Reading a minibinder interface on an SRPBCC family protein

The target is an SRPBCC family protein from an unclassified Lactobacillus, and the sequence used may be just one domain of it. The site is a helical stretch and the loops beside it.

Target sequence: MEQKIFTNVRLVNQNQEQVQRFLLQPQSILKWVPEIRITEQSSDQFVIERTTEAPNKREQIKIISDNDQVTYVSTQGKIAYQVEFQLSKQSGKTLIKESLYLADQAAGKLPLKLLKPIAKHAFNLNLNNLAQVLEAQS

Starting binder, 69 residues: DEEMEEIFAKISEKYPAFRKAIRDFVKEFFGGDPEEAREEFADAVYKLAQSVSDEDDKRFLLRVYNLAQ

Folding the sequences together gives this model.
């Protein structure tokens, strides 16, 4: 079973189709997540390595698309997780709801009272980078 | 607890020592000794709490210290 850990929300001045197309391309992650590189890639999955200290120094990410949702499924790292990007249109802009999920077994092994705000903040910083990149393309 | 998460972010942006404590915690928890990581984090947060003058920030930091215990 998967447990939702947090949600971050960002309104982005870009149309939804462009946001979704951007998230579906593995190479796009290099534009908004700092200090990573891609070492392996196929059409719907890729391996990233972080150049700095991180819990997942190396992880495999598979991209899943369903309607207005893009999901990044991370495995092969110390912490397996999923990030869901739920997209919706708001007055010519796109509302992004970024939600992190952990398996119940993995969540039970972590001090979430401390780690949840840490992770939520780190993901929100990257979500702001994503918004800036998307808005610069218009 | 959404209020705690918002204050956590604000404190992280305001205090370099808090950001350092968090970075060191993540590094040692996942790459070293998780119990030592928790103890060192609690100590760093407590020391910061004693050095800040803003009473609301101090109260929050003491809450974080208690969670790390």
């Amino acid at each position: 079973m998967e447990q939702k850990i947090f949600t971050n929300v960002r309104l982005v001045n870009q149309n939804q189709e462009q946001v979704q197309r951007f998230l579906l391309q593995p190479q796009s992650i290099l534009k908004w997540v700092p200090e990573i590189r891609i070492t392996e890639q196929s059409s719907d999955q890729f391996v990233i390595e972080r150049t700095t200290e991180a819990p997942n120094k190396r992880e495999q990410i598979k991209i899943i698309s369903d309607n207005d949702q893009v999901t990044y499924v991370s495995t092969q790292g110390k912490i397996a997780y999923q990030v869901e990007f739920q997209l919706s249109k708001q007055s010519g802009k796109t509302l992004i709801k970024e939600s992190l999920y952990l398996a119940d077994q993995a969540a039970g092994k972590l001090p979430l009272k401390l780690l949840k705000p840490i992770a939520k903040h780190a993901f929100n910083l990257n979500l702001n980078n994503l918004a800036q990149v998307l808005e610069a393309q218009s | 607890d959404e209020e705690m998460e918002e204050i956590f972010a604000k404190i992280s942006e305001k205090y370099p020592a808090f950001r350092k404590a968090i970075r060191d915690f993540v590094k040692e928890f996942f790459g070293g000794d998780p119990e030592e990581a928790r103890e060192e984090f609690a100590d760093a947060v407590y020391k910061l709490a004693q050095s800040v003058s803003d009473e609301d920030d101090k109260r929050f930091l003491l809450r974080v210290y208690n969670l790390a215990q």

The target's helical stretch presents nonpolar L114, L115, P117, I118 and L125 alongside K113, K116, K120 and H121. Its loops add E53, P55, K78, I79, L110 and P111. No binder here has been made or tested, so all structures and outcomes are computed. Each round edits the current lead, initially the starting binder, and is compared with it.

1. What does F25->Q do in binder helix 2, where the ring rests on target L114, L115 and I118? The edit is predicted to be harmful and is dropped. The variant cannot be placed on the target with confidence, probably because a polar amide is a poor partner for these aliphatic side chains.

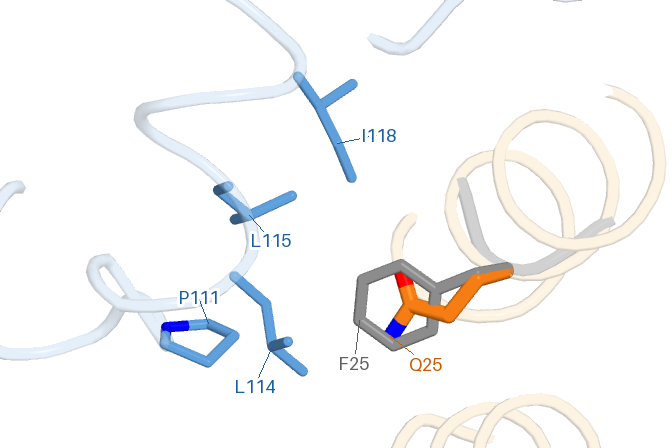
F25->Q laid onto the earlier pose near target P111, L114, L115 and I118, with the old side chain gray, the new one orange and target residues blue. Dashes in these pictures mark polar contacts in a single prediction; the text follows the consensus of the predictions, so the two can differ.

2. Binder V64, in helix 4, only grazes target L114, so how does V64->I fare? Predicted affinity is about the same, and valine stays. Isoleucine makes no lasting contact with the target, so its extra carbon seems to add nothing to the interface.

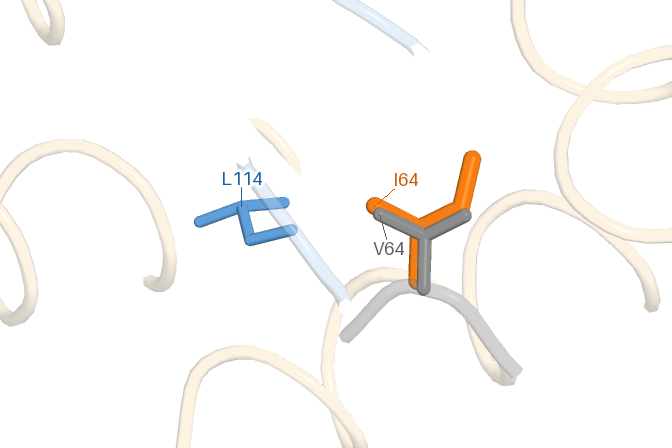
V64->I beside target L114.

3. What follows from L67->I in binder helix 4, where leucine lies against target K113? The modelled interaction gets stronger, and this variant becomes the current lead. I67 reaches target L114 as well as K113, and binder E13 now meets target H121. Branching closer to the backbone may fit the same nonpolar volume more snugly against L114.

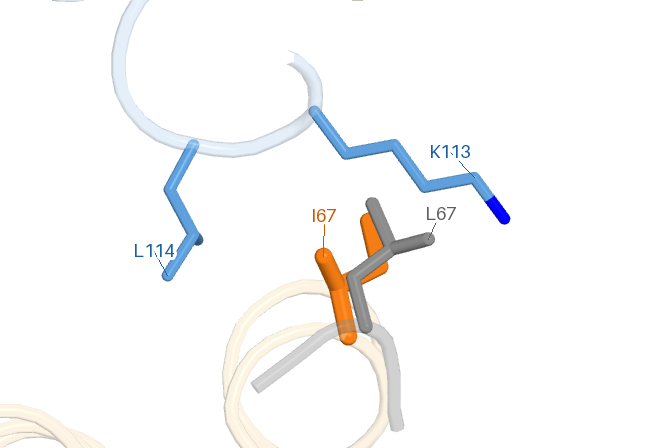
L67->I with target K113 and L114.

4. Does K58->R matter, at a position in binder helix 4 with no regular target contact? It is predicted to be harmless but brings no gain, and is not kept. Arginine also stays clear of the target and preserves the positive charge, which likely explains the tie.

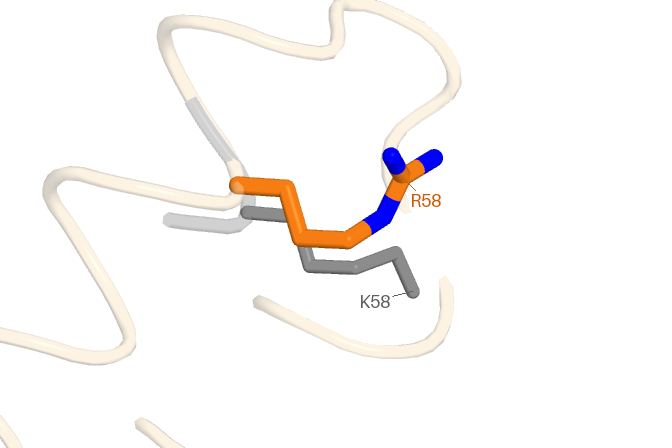
K58->R, with no target residue near enough to draw.

5. How does V26->T affect binder helix 2, where valine sits against target P55? Predicted affinity decreases, so valine is retained. Threonine still touches P55; elsewhere, binder D1 gains a salt bridge to target K116 while binder E13 loses target H121. The shapes are similar, so the likely cost is a hydroxyl replacing a methyl against the nonpolar proline ring.

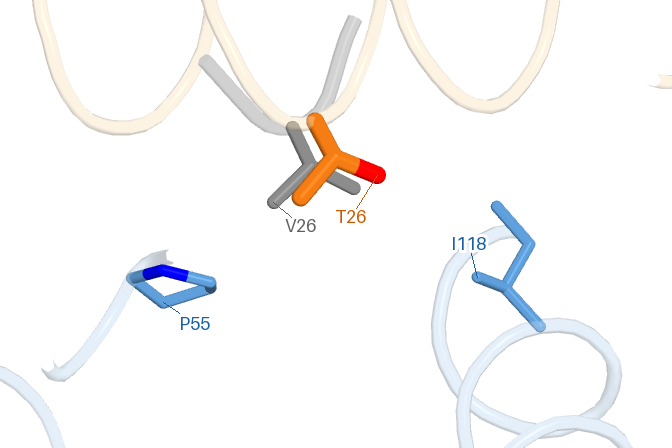
V26->T with target P55 and I118.

6. Binder F30, in helix 2, nestles among target P55, I79, L110 and L115, and its backbone hydrogen-bonds to target K78. What does F30->I do? It is expected to hurt badly and is discarded. No reliable binding pose emerges. Isoleucine is nonpolar too, but probably lacks the reach and broad face to span the target's loops and helix.

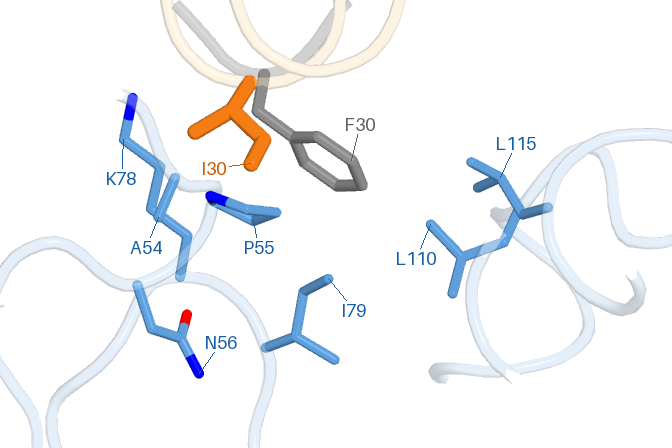
F30->I laid onto the earlier pose, among target residues including P55, K78, I79, L110 and L115.

7. What happens when S12->A in binder helix 1 comes with A68->Y in helix 4, where the old residues just brush target H121 and L114, respectively? The pair is far inferior by the score, and neither edit is kept. The variant's placement is uncertain. Tyrosine may crowd the surface around L114, or the serine hydroxyl may be missed; this round cannot separate the two.

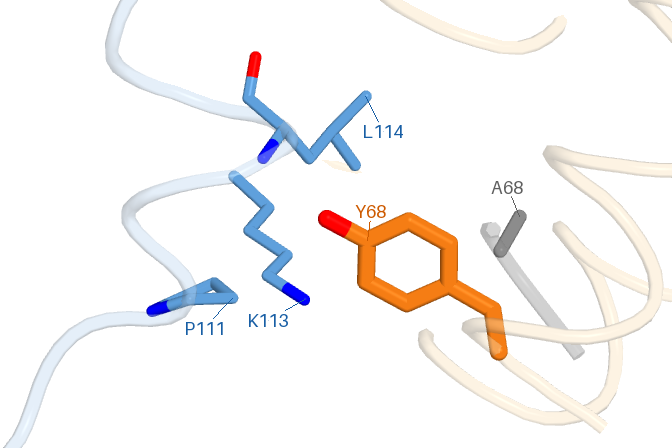
A68->Y with target P111, K113 and L114.

8. Binder A9, in helix 1, lies against target H121, so what comes of A9->H? The modelled interaction gets weaker, and alanine stays. H9 both touches and hydrogen-bonds to H121, and binder V26 gains target I118, but binder E13 loses H121. The larger ring may disturb the close fit of helix 1 by more than a hydrogen bond can repay.

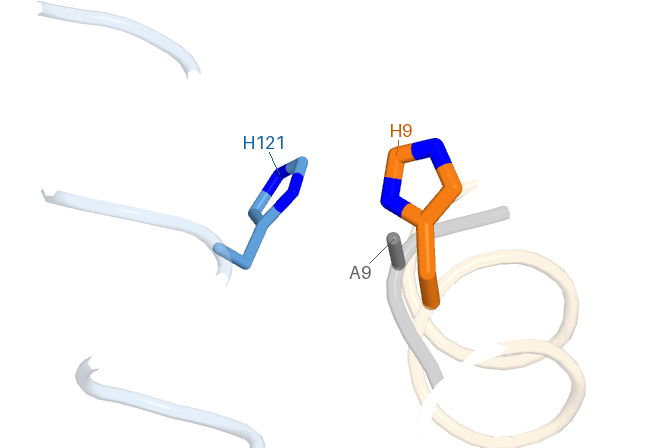
A9->H beside target H121.

9. How does F25->V fare in place of the binder ring that covers target L114, L115 and I118? Predicted affinity decreases sharply, and the edit is rejected. Valine only skims I118, and the binder shifts: its S12 and I22 engage target H121, its A9 and E13 leave that residue, and its V26 leaves target P55. Together with round 1, this suggests the position needs size as well as nonpolar character.

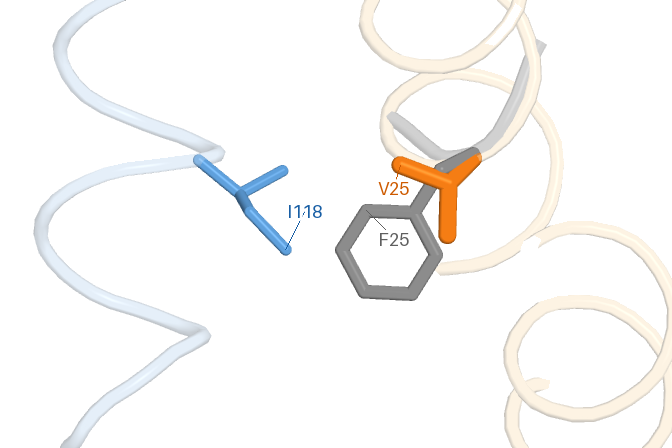
F25->V near target I118, with the old binder laid onto the new pose.

10. What does A68->L do alone, where the binder's alanine lightly touches target L114? It is predicted to be very harmful, so the current lead stands. Leucine does press against L114, but the pose moves. Binder M4 gains target P117 and binder S12 engages target H121, while binder A9 and E13 lose H121 and binder F25 loses L114. Bulk here seems to displace other contacts, which would also fit the tyrosine in round 7.

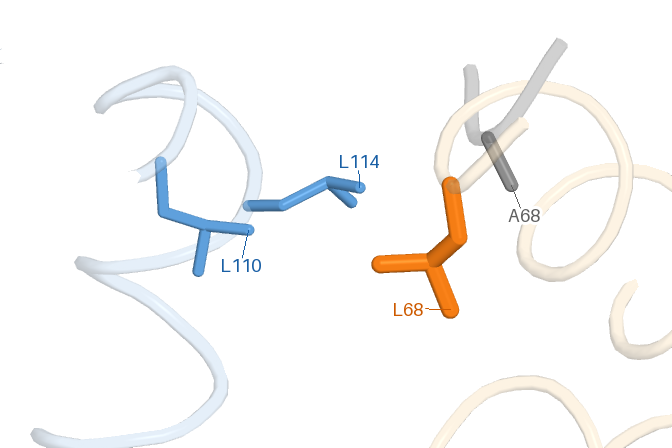
A68->L with target L110 and L114.

11. Binder F29, in helix 2, leans on target P111. What is the effect of F29->H? The modelled interaction gets much weaker, and phenylalanine is retained. The variant has no dependable pose. Proline often stacks well on aromatic rings, and the smaller, more polar imidazole probably covers it less well.

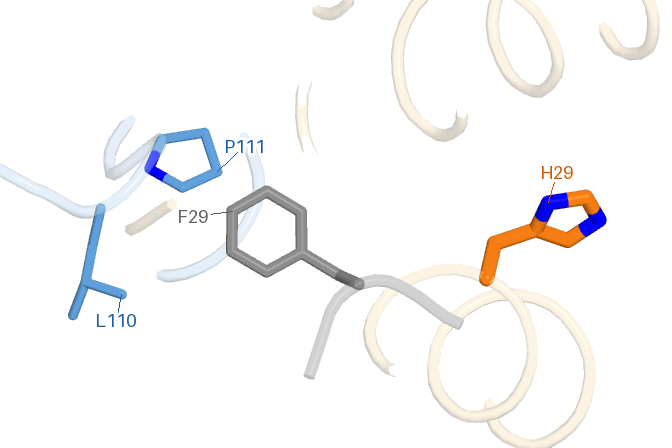
F29->H laid onto the earlier pose near target L110 and P111.

12. And F30->M, at the binder position that contacts target P55, K78, I79, L110 and L115? This variant is far inferior by the score and is set aside. Its position on the target is unresolved. With both isoleucine and flexible methionine falling short, the pocket appears to favor a large, flat, rigid ring.

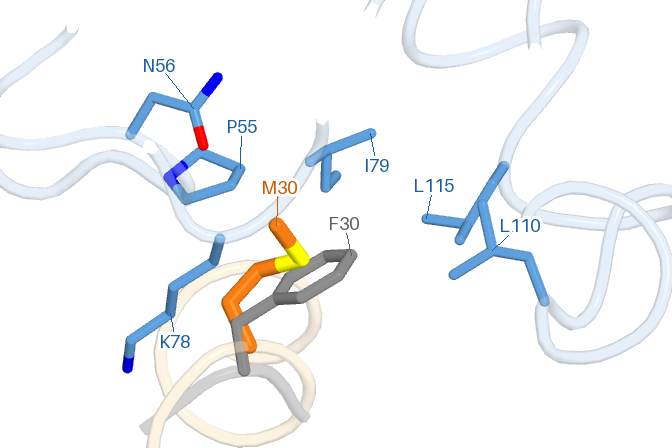
F30->M laid onto the earlier pose, among target residues including P55, K78, I79, L110 and L115.

13. What does E5->D change in binder helix 1, where glutamate forms a salt bridge with target K116 and rests on target P117 and K120? Predicted affinity increases, and the variant takes over as the current lead. Aspartate gives up P117 but forms salt bridges with both K116 and K120, still lying against the latter. The shorter side chain plausibly holds its charge where the lysines can share it.

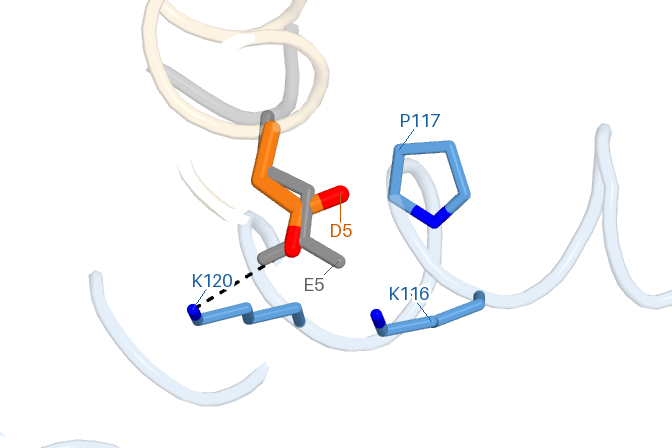
E5->D with target K116, P117 and K120.

14. Binder S53 lies in a loop with no persistent target contact, so what does S53->T bring? The score is essentially unchanged, and serine stays. Threonine does not engage the target either, so the added methyl presumably has little to act on.

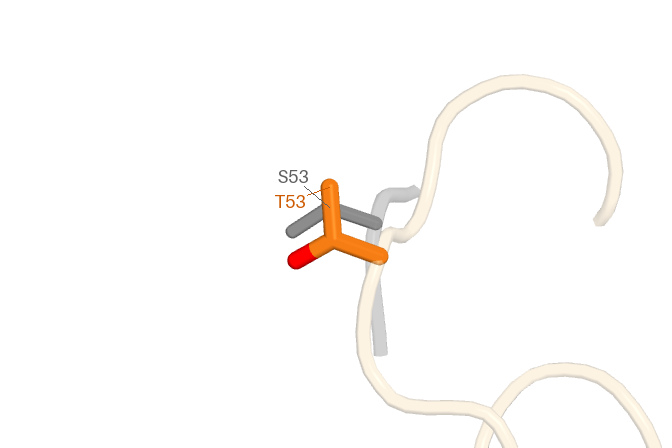
S53->T, with no target residue within drawing range.

15. How does S12->T play out, where the binder's serine makes glancing contact with target H121? The edit is expected to help and is carried into the current lead. Threonine now sits firmly against H121. Its methyl probably fills a small gap beside the ring while the hydroxyl is preserved.

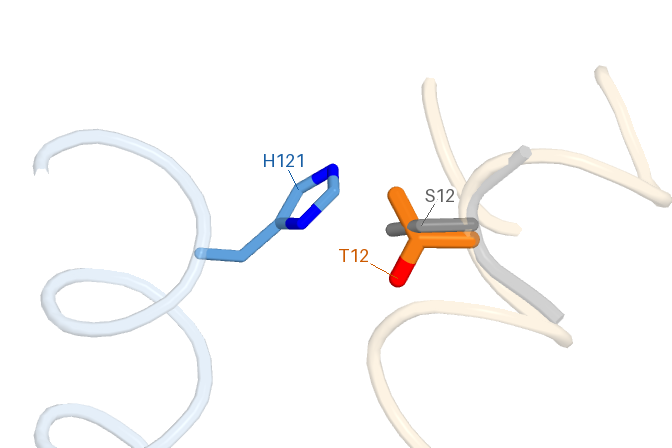
S12->T beside target H121.

16. Binder F8, in helix 1, covers target P117 and I118. What results from F8->N? Predicted affinity decreases steeply, and the edit is dropped. No trustworthy pose is found, likely because a short, polar side chain cannot bury this nonpolar patch.

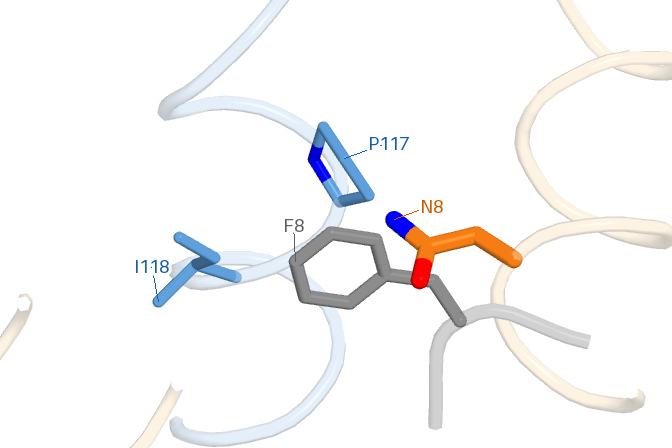
F8->N laid onto the earlier pose near target P117 and I118.

17. What do E35->A and F41->Y do together in binder helix 3, where E35 has no stable target contact and F41 rests on target L114? The pair is superior by the score, and both edits enter the current lead. A35 remains away from the interface, and Y41 only brushes target L114 and I118. Meanwhile, binder V26 gains target I118 and binder R38 gains target L114. A subtle repacking may be responsible, but neither edit is tried alone, so neither can take the credit.

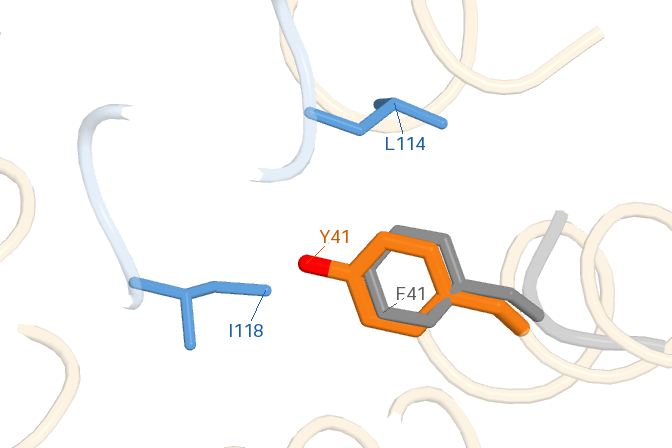
F41->Y with target L114 and I118.

The best design overall carries E5->D, S12->T, E35->A, F41->Y and L67->I. It is far superior to the starting binder by the score, and its interface is predicted with confidence.

Final binder: DEEMDEIFAKITEKYPAFRKAIRDFVKEFFGGDPAEAREEYADAVYKLAQSVSDEDDKRFLLRVYNIAQ

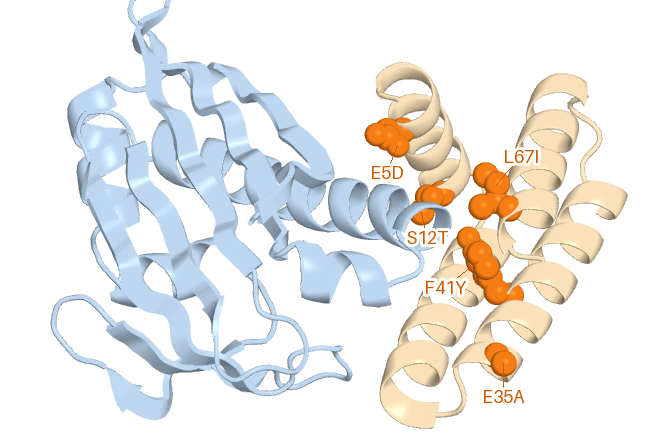
The whole final complex, with the target pale blue, the binder pale orange and the side chains that differ from the start as orange spheres.

For this target, the predictions favor an aromatic core on the binder: F8 on target P117 and I118, F25 on target L114, L115 and I118, F29 on target P111, and F30 among target P55, I79, L110 and L115. Every replacement tried for these rings, polar or aliphatic, is predicted to weaken binding. Nonpolar V26 is preferred to threonine beside target P55.

Around that core, the predictions favor modest changes in shape. Binder position 5 suits a short acid that pairs with target K116 and K120. Target H121 is best met by small side chains, alanine at binder position 9 and threonine at 12. Near target K113 and L114, isoleucine suits binder position 67, while 68 does best as alanine. Binder A35 and Y41 are supported only as a pair, and conservative edits at binder positions 53, 58 and 64 make little difference.

The things to avoid are shrinking the core rings, putting polar groups in place of nonpolar contacts, and adding bulk at binder positions 9 or 68, where a gained contact comes with losses elsewhere and a weaker predicted interaction.